# Design review: a nanobody against 5-hydroxyisourate hydrolase

The target was bacterial 5-hydroxyisourate hydrolase, an enzyme of uric acid breakdown.

Target sequence: MGKLTTHVLDTANGKPGTNIIISLYQRTDSGSTLIKSTTTNHDGRTDEPLLEGQSLTAGKYELVFETAQYFRAIGVEVDEIPFLDDVVIRFGLNNTEQHYHVPLLVSPYSFSTYRGS

Starting nanobody: QVQLQESGGGLVQAGGSLRLSCTTSGRGYIYLRLSWFRQAPGEEREFVGAIQYESGSSYYADSVKGRFTISRDNAKNTFYLQMNSLKTEDTAVYYCAAVAVDEDDLDDMRMYWGQGTQVTVSS

Here is the predicted structure of the unmutated complex.
Amino acid sequence: MGKLTTHVLDTANGKPGTNIIISLYQRTDSGSTLIKSTTTNHDGRTDEPLLEGQSLTAGKYELVFETAQYFRAIGVEVDEIPFLDDVVIRFGLNNTEQHYHVPLLVSPYSFSTYRGS
Amino acid sequence: QVQLQESGGGLVQAGGSLRLSCTTSGRGYIYLRLSWFRQAPGEEREFVGAIQYESGSSYYADSVKGRFTISRDNAKNTFYLQMNSLKTEDTAVYYCAAVAVDEDDLDDMRMYWGQGTQVTVSS
Repeated sequence: MGKLTTHVLDTANGKPGTNIIISLYQRTDSGSTLIKSTTTNHDGRTDEPLLEGQSLTAGKYELVFETAQYFRAIGVEVDEIPFLDDVVIRFGLNNTEQHYHVPLLVSPYSFSTYRGS
Repeated sequence: QVQLQESGGGLVQAGGSLRLSCTTSGRGYIYLRLSWFRQAPGEEREFVGAIQYESGSSYYADSVKGRFTISRDNAKNTFYLQMNSLKTEDTAVYYCAAVAVDEDDLDDMRMYWGQGTQVTVSS
């Protein structure tokens, strides 16, 4: 069965991105619909896949990572209006039998992602 | 496993320069970011600078901006920290680090660390 997963590394501090709020949306013609909201665990992962089995459907999706809130919470100094606020990754899922991994490497001033598996 | 080995640490007078090297090894890995951190006695490890593996773009902590430069030599699997205009507060153990993923397990992104090399800046 296919699934959607993520993993956050805090590259500014060299550690997993822990307790980061993540929201998954499905994008439609009329806008975005929230599917689930969760937080990262101590390893920077989610305890359960974001989607798996029957809930993994083909379509356009969006992940929102509340990264500025994270950096503030751990005491990193960011501007009142942070350079990177929420980080948003838009992607597509096609094969519902496939594992999709959408990780985030993030600092206050830079981020990157890649498609895993 | 990814293995990182620093070299080039030592004693240098304030105002001087020093270049650290970090050699990476390990087959079947995709590298995403290469970084330098440092730790003075009794302090938390602090970020020094990083280079994005794919683009070569670099960025630095404010405390070292303009004085330190990261570069790499892909043919030698080595990246460098050039430290100029050194100050006594730069005294620390310097660690190289890499964010990498195993080509056979693309959802297991990890940070790998070197053993550290001592830099001592005397007045």

The target site combined strand residues, including His7, Leu9, His101 and Leu105, with loops carrying Thr11, Arg45 and Tyr114. The starting binder engaged it mainly through CDR3. Numbering runs sequentially along each chain rather than following an antibody scheme. All structures and binding outcomes here were computed, and none was measured.

## Arg33→Glu and Glu54→Asp

Relative to the starting design, these edits strengthened the predicted association, and the variant became the baseline. In CDR1, Arg33 had hydrogen-bonded to target Thr11, which Glu33 only grazed. Position 54 in CDR2 made no steady contact either way, while framework Phe47 gained packing against target Ala12. The hydrogen bond thus appeared dispensable, though neither edit could be credited alone.

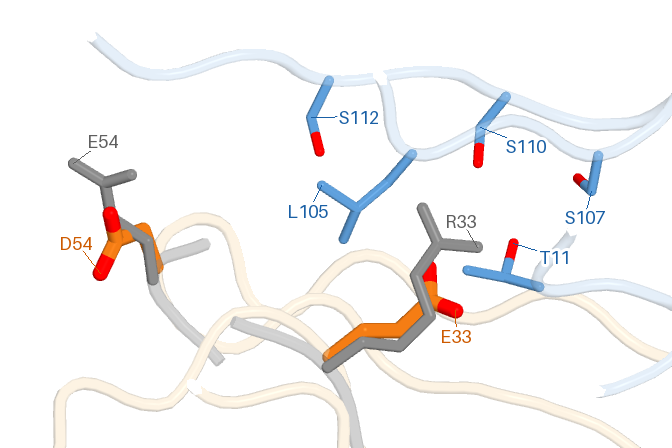
Arg33→Glu and Glu54→Asp, with old side chains in gray, new ones in orange and target residues, including Thr11 and Leu105, in blue. Each close-up shows one of several predicted models, with close polar atoms joined by dashes; only those that persist from model to model count as bonds in the text.

## Met109→Ile and Met111→Leu

Scoring this pair suggested far poorer binding, so the baseline stayed. In CDR3, Met109 had rested against target His7, Pro103, Leu105 and Tyr114, and Met111 against target Gly14. The variant could not be placed reliably. Branched side chains may have fitted poorly where flexible methionine could bend to the surface.

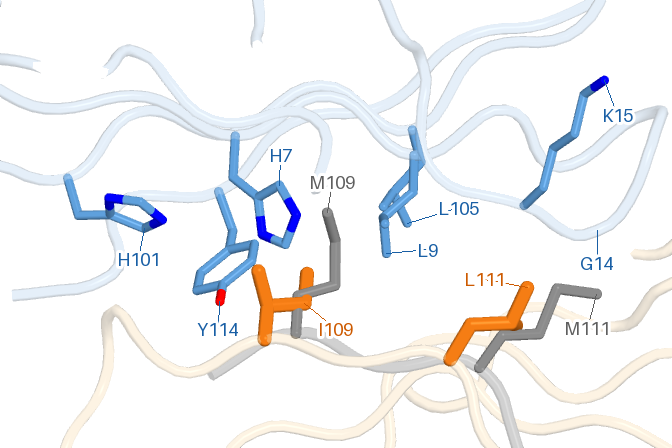
Met109→Ile and Met111→Leu beside target His7, Gly14, Leu105 and Tyr114.

## Leu32→Tyr and Tyr59→Arg

This variant was a predicted loss for binding and was dropped. Leu32 in CDR1 had bridged target Leu105 and Tyr114, whereas tyrosine kept only Tyr114. In CDR2, position 59 traded packing against target Tyr109 and Ser110 for a hydrogen bond to Thr11. Binder Val101 and Leu106 also lost interactions with target Tyr114, suggesting that the disturbance reached CDR3.

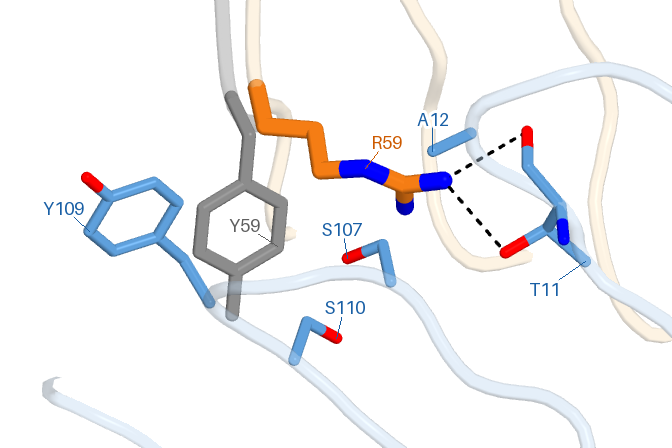
Tyr59→Arg beside target Thr11, Tyr109 and Ser110.

## Tyr29→Leu and Arg110→Glu

With these edits, the binder's modelled hold was essentially unchanged, and neither was kept. Position 29 in CDR1 formed no lasting contact, and position 110 in CDR3 only brushed target Leu9 before and after. Such limited involvement probably explained why even a charge reversal was tolerated.

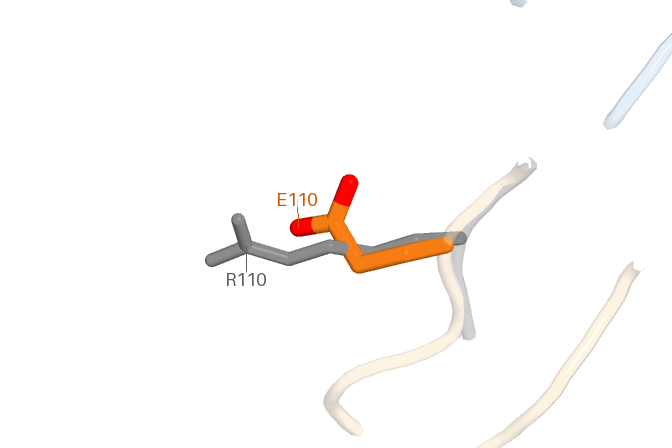
Arg110→Glu, with no target residue near enough to draw.

## Val99→Leu and Met109→Ser

Against the baseline, this pair greatly weakened the predicted association and was discarded. Val99 in CDR3 had sat against target Leu9 and Leu105, sharing the latter with binder Met109. No dependable bound structure emerged. Leucine may have crowded this hydrophobic patch, or small, polar serine may have left it poorly covered.

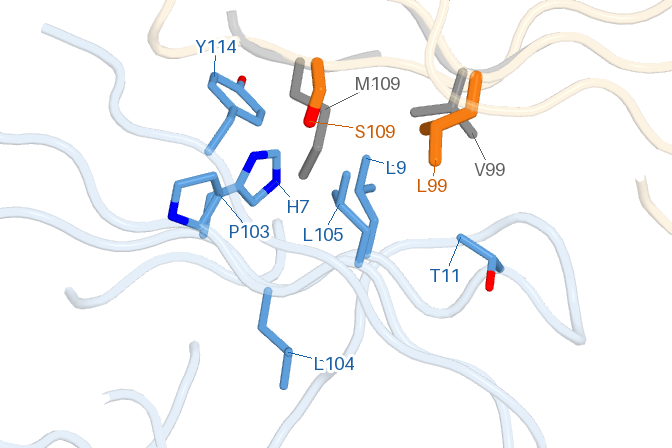
Val99→Leu and Met109→Ser among target His7, Leu9, Leu105 and Tyr114.

## Val99→Asn and Asp108→Trp

Modelling these edits suggested much poorer binding, and the baseline stood. The variant's position on the target was unresolved. Asparagine would have brought a polar amide to the two target leucines, a likely mismatch. Asp108 in CDR3 had only skimmed target Arg45, but tryptophan's bulk could also have disrupted the loop.

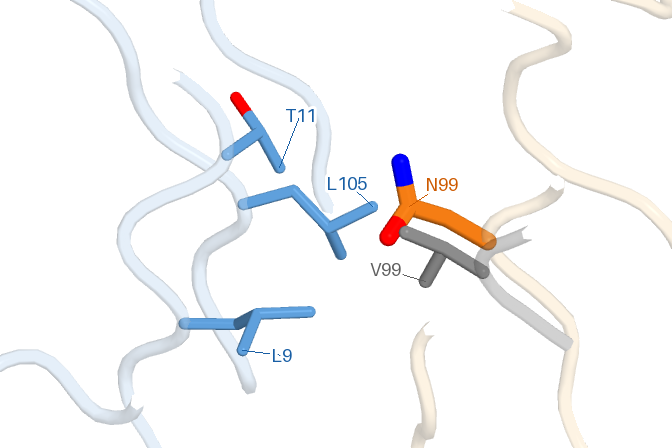
Val99→Asn beside target Leu9, Thr11 and Leu105.

## Val99→Glu and Leu106→Ile

This combination was a large computed loss for binding and was rejected. Leu106 in CDR3 had made a backbone hydrogen bond to target Tyr114 and lain against Gly116. The variant gave no trustworthy complex to compare, although burying glutamate's charge against target Leu9 and Leu105 was a plausible cost.

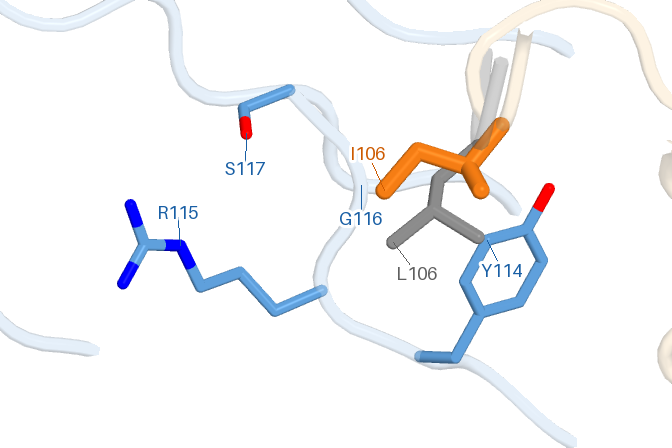
Leu106→Ile beside target Tyr114, Arg115, Gly116 and Ser117.

## Tyr59→Asn and Leu106→Ile

With this pair, the predicted hold stayed about the same, and the baseline was retained. Asn59 gave up tyrosine's contacts with target Tyr109 and Ser110 and scarcely reached Ser107. Ile106 preserved the backbone bond to target Tyr114 and touched both Gly116 and Ser117. Its tolerance here pointed to Val99→Glu as the likelier cause of the preceding loss.

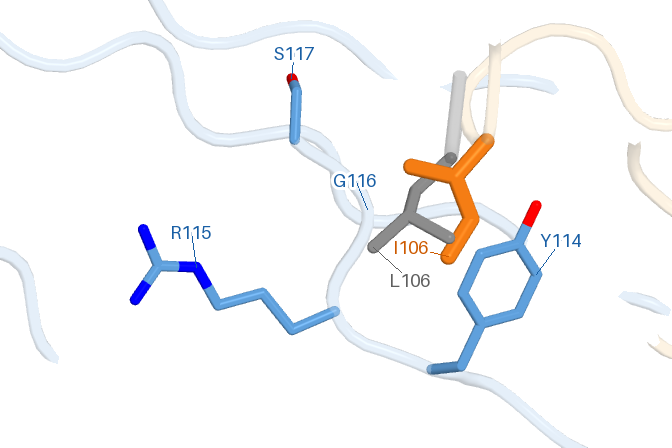
Leu106→Ile alongside the target stretch from Tyr114 to Ser117.

## Leu34→Met and Val101→Pro

Compared with the baseline, these edits sharply weakened the modelled association and were not kept. Leu34 in CDR1 had lacked steady target contact, while Val101 in CDR3 had leaned on target Tyr114. The variant had no convincing placement. Proline may have distorted CDR3, or methionine may have upset the nanobody's internal packing.

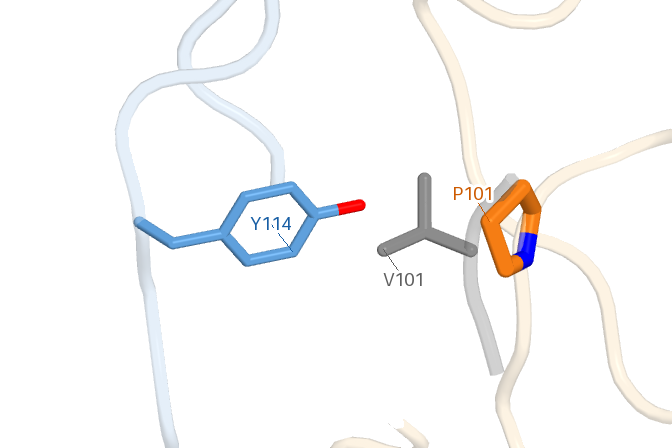
Val101→Pro beside target Tyr114.

## Asp102→Pro and Arg110→Lys

Scoring these CDR3 edits suggested better binding, and both entered the baseline. Position 102 had no steady contact in either form, lysine lost arginine's faint touch on target Leu9, and binder Asp107 lost a hydrogen bond to target His99. The contacts did not explain the gain. Proline might have stiffened the loop favorably, but its effect was not isolated.

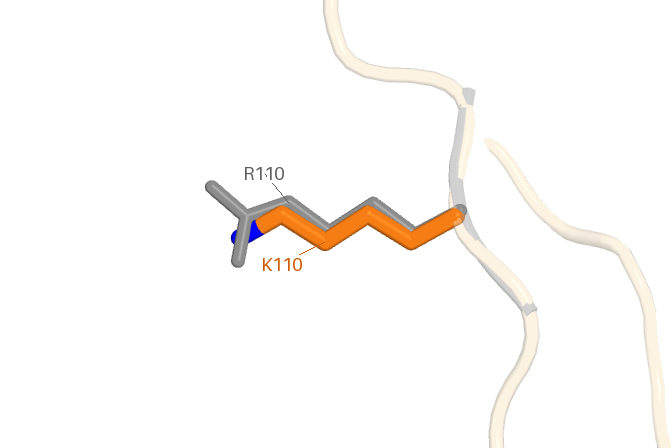
Arg110→Lys, with no target residue within drawing distance.

## Tyr59→Ile and Val101→Met

This pair was an expected loss for binding and was set aside. Ile59 retained target Tyr109 but lost Ser110, while Met101 still met target Tyr114. Binder Phe47 also lost its packing against target Tyr109, and binder Gln52 its hydrogen bond to Ser110. The cost therefore seemed to lie around those two target residues.

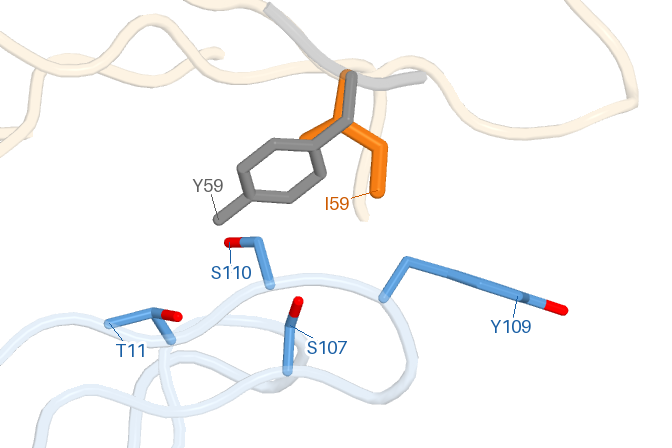
Tyr59→Ile near target Ser107, Tyr109 and Ser110.

## Val101→Ser and Asp107→Tyr

With these edits, the computed hold loosened greatly, leaving the baseline in place. Ser101 hardly reached target Tyr114. In CDR3, Tyr107 kept the backbone hydrogen bond to target Arg45 but forfeited aspartate's salt bridge to it, while adding a hydrogen bond to His99 and packing against His99 and Ser117. Binder Leu32 and Tyr59 lost target Leu105 and Tyr109, respectively. The new contacts apparently could not replace the lost charge pairing and packing.

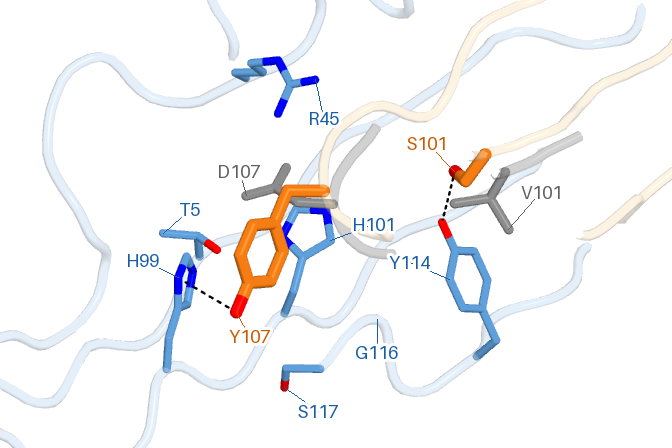
Val101→Ser and Asp107→Tyr among target Arg45, His99, His101 and Tyr114.

## Glu33→Arg and Tyr59→Gln

Relative to the baseline, this variant weakened the predicted association and was dropped. Position 33 lay against target Thr11 either way. Gln59 replaced tyrosine's packing with a hydrogen bond to target Ser110. Binder Asp107 regained its bond to target His99, but binder Phe47 and Gln52 again lost target Tyr109 and Ser110. Those losses, the restored positive charge or both may have mattered.

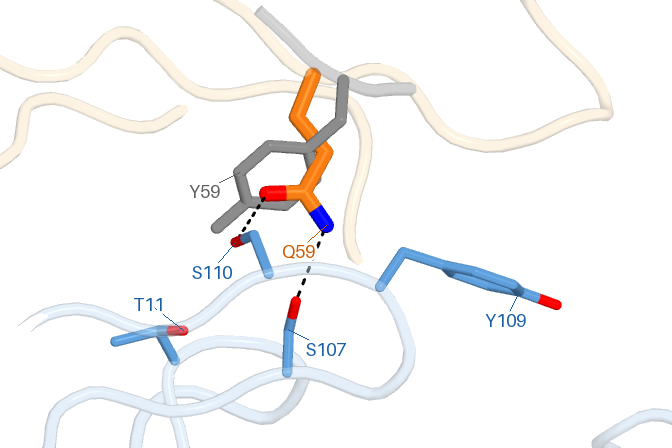
Tyr59→Gln near target Thr11, Tyr109 and Ser110.

## Met109→Tyr and Met111→Tyr

Modelling this pair suggested far poorer binding, and neither edit was adopted. Tyr109 in the binder kept target Tyr114 and picked up Pro103, but lost His7 and Leu105. Binder Tyr111 reached target Thr11 as well as Gly14. Framework Phe37 gained target Gly14, yet it and Phe47 both lost Ala12, and binder Tyr59 lost target Tyr109. The rigid rings may have displaced the binder.

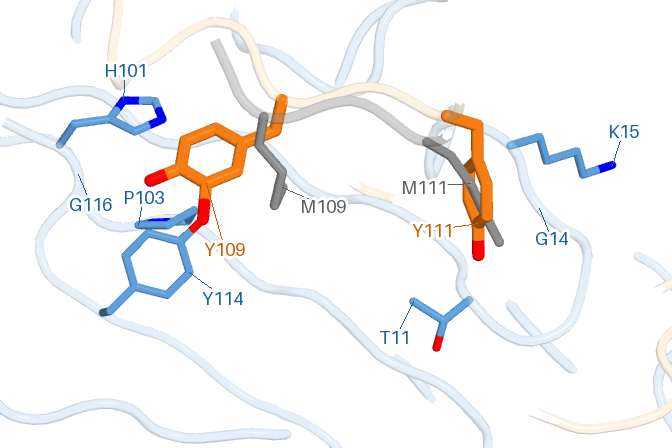
Met109→Tyr and Met111→Tyr beside target Thr11, Gly14, Pro103 and Tyr114.

## Tyr31→Phe and Glu33→Leu

These CDR1 edits were a predicted gain for binding and joined the baseline. Position 31 made no steady contact before or after, and Leu33 lay against target Thr11 as glutamate had. The contacts alone offered no explanation. Leucine may have been easier to bury beside threonine's methyl group, though Phe31 could also have contributed.

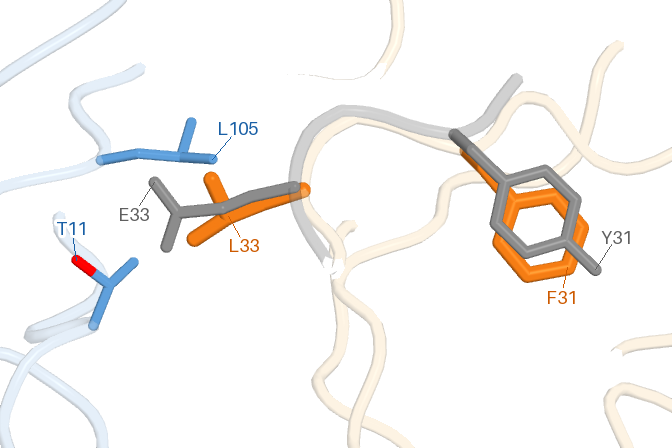
Tyr31→Phe and Glu33→Leu with target Thr11 and Leu105.

## Val99→Asp and Asp107→Glu

With this pair, the expected hold loosened severely, and the baseline remained. No reliable bound arrangement was found. Aspartate would have placed a charge where valine met target Leu9 and Leu105, probably at considerable cost. Lengthening binder Asp107 might also have disturbed its fit against target Arg45 and His101.

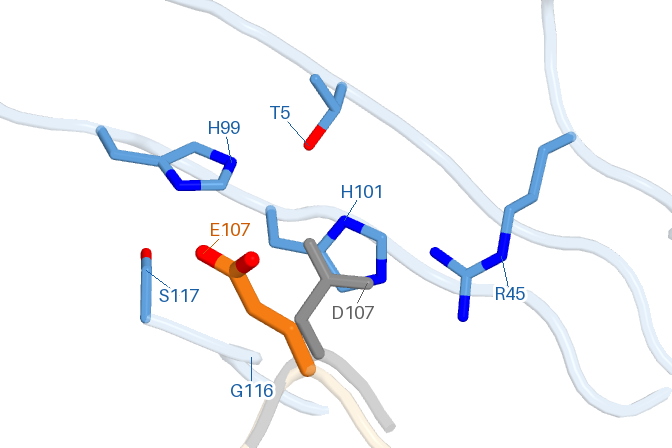
Asp107→Glu, with the variant laid onto the earlier design's pose, near target Arg45, His99 and His101.

## The resulting design

The best design carried Tyr31→Phe, Arg33→Leu, Glu54→Asp, Asp102→Pro and Arg110→Lys. It was predicted to bind far better than the start, with moderate confidence in the modelled interface.

Final sequence: QVQLQESGGGLVQAGGSLRLSCTTSGRGYIFLLLSWFRQAPGEEREFVGAIQYDSGSSYYADSVKGRFTISRDNAKNTFYLQMNSLKTEDTAVYYCAAVAVPEDDLDDMKMYWGQGTQVTVSS

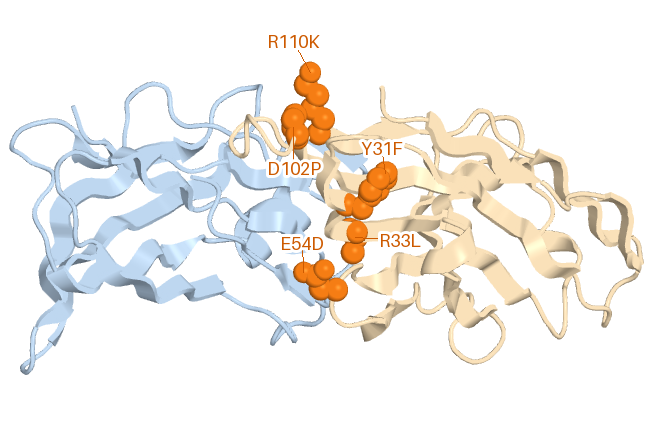
The whole final complex, with the target pale blue, the binder pale orange and side chains differing from the start as orange spheres.

## What the target favored

The predictions favored preserving the hydrophobic center: compact Val99 against target Leu9 and Leu105, flexible Met109 against target His7, Leu105 and Tyr114, and aliphatic Leu32 across the last two. Every variant replacing Val99 or Met109 fared far worse, although paired edits left individual contributions uncertain.

Around that center, binder Leu106 and Asp107 made backbone hydrogen bonds to target Tyr114 and Arg45. Isoleucine appeared acceptable at 106, while aspartate remained preferred at 107. Binder Phe37, Phe47, Met111 and Trp113 covered target Ala12 through Gly14 with nonpolar side chains. Tyrosine was the safest choice at binder position 59, though a variant with asparagine was tolerated.

Predicted gains came from edits outside the center, including pairs that put leucine at 33 and proline at 102. The models argued against polar, charged or larger residues at 99, against branched, small polar or aromatic residues at 109, and for caution in replacing Val101.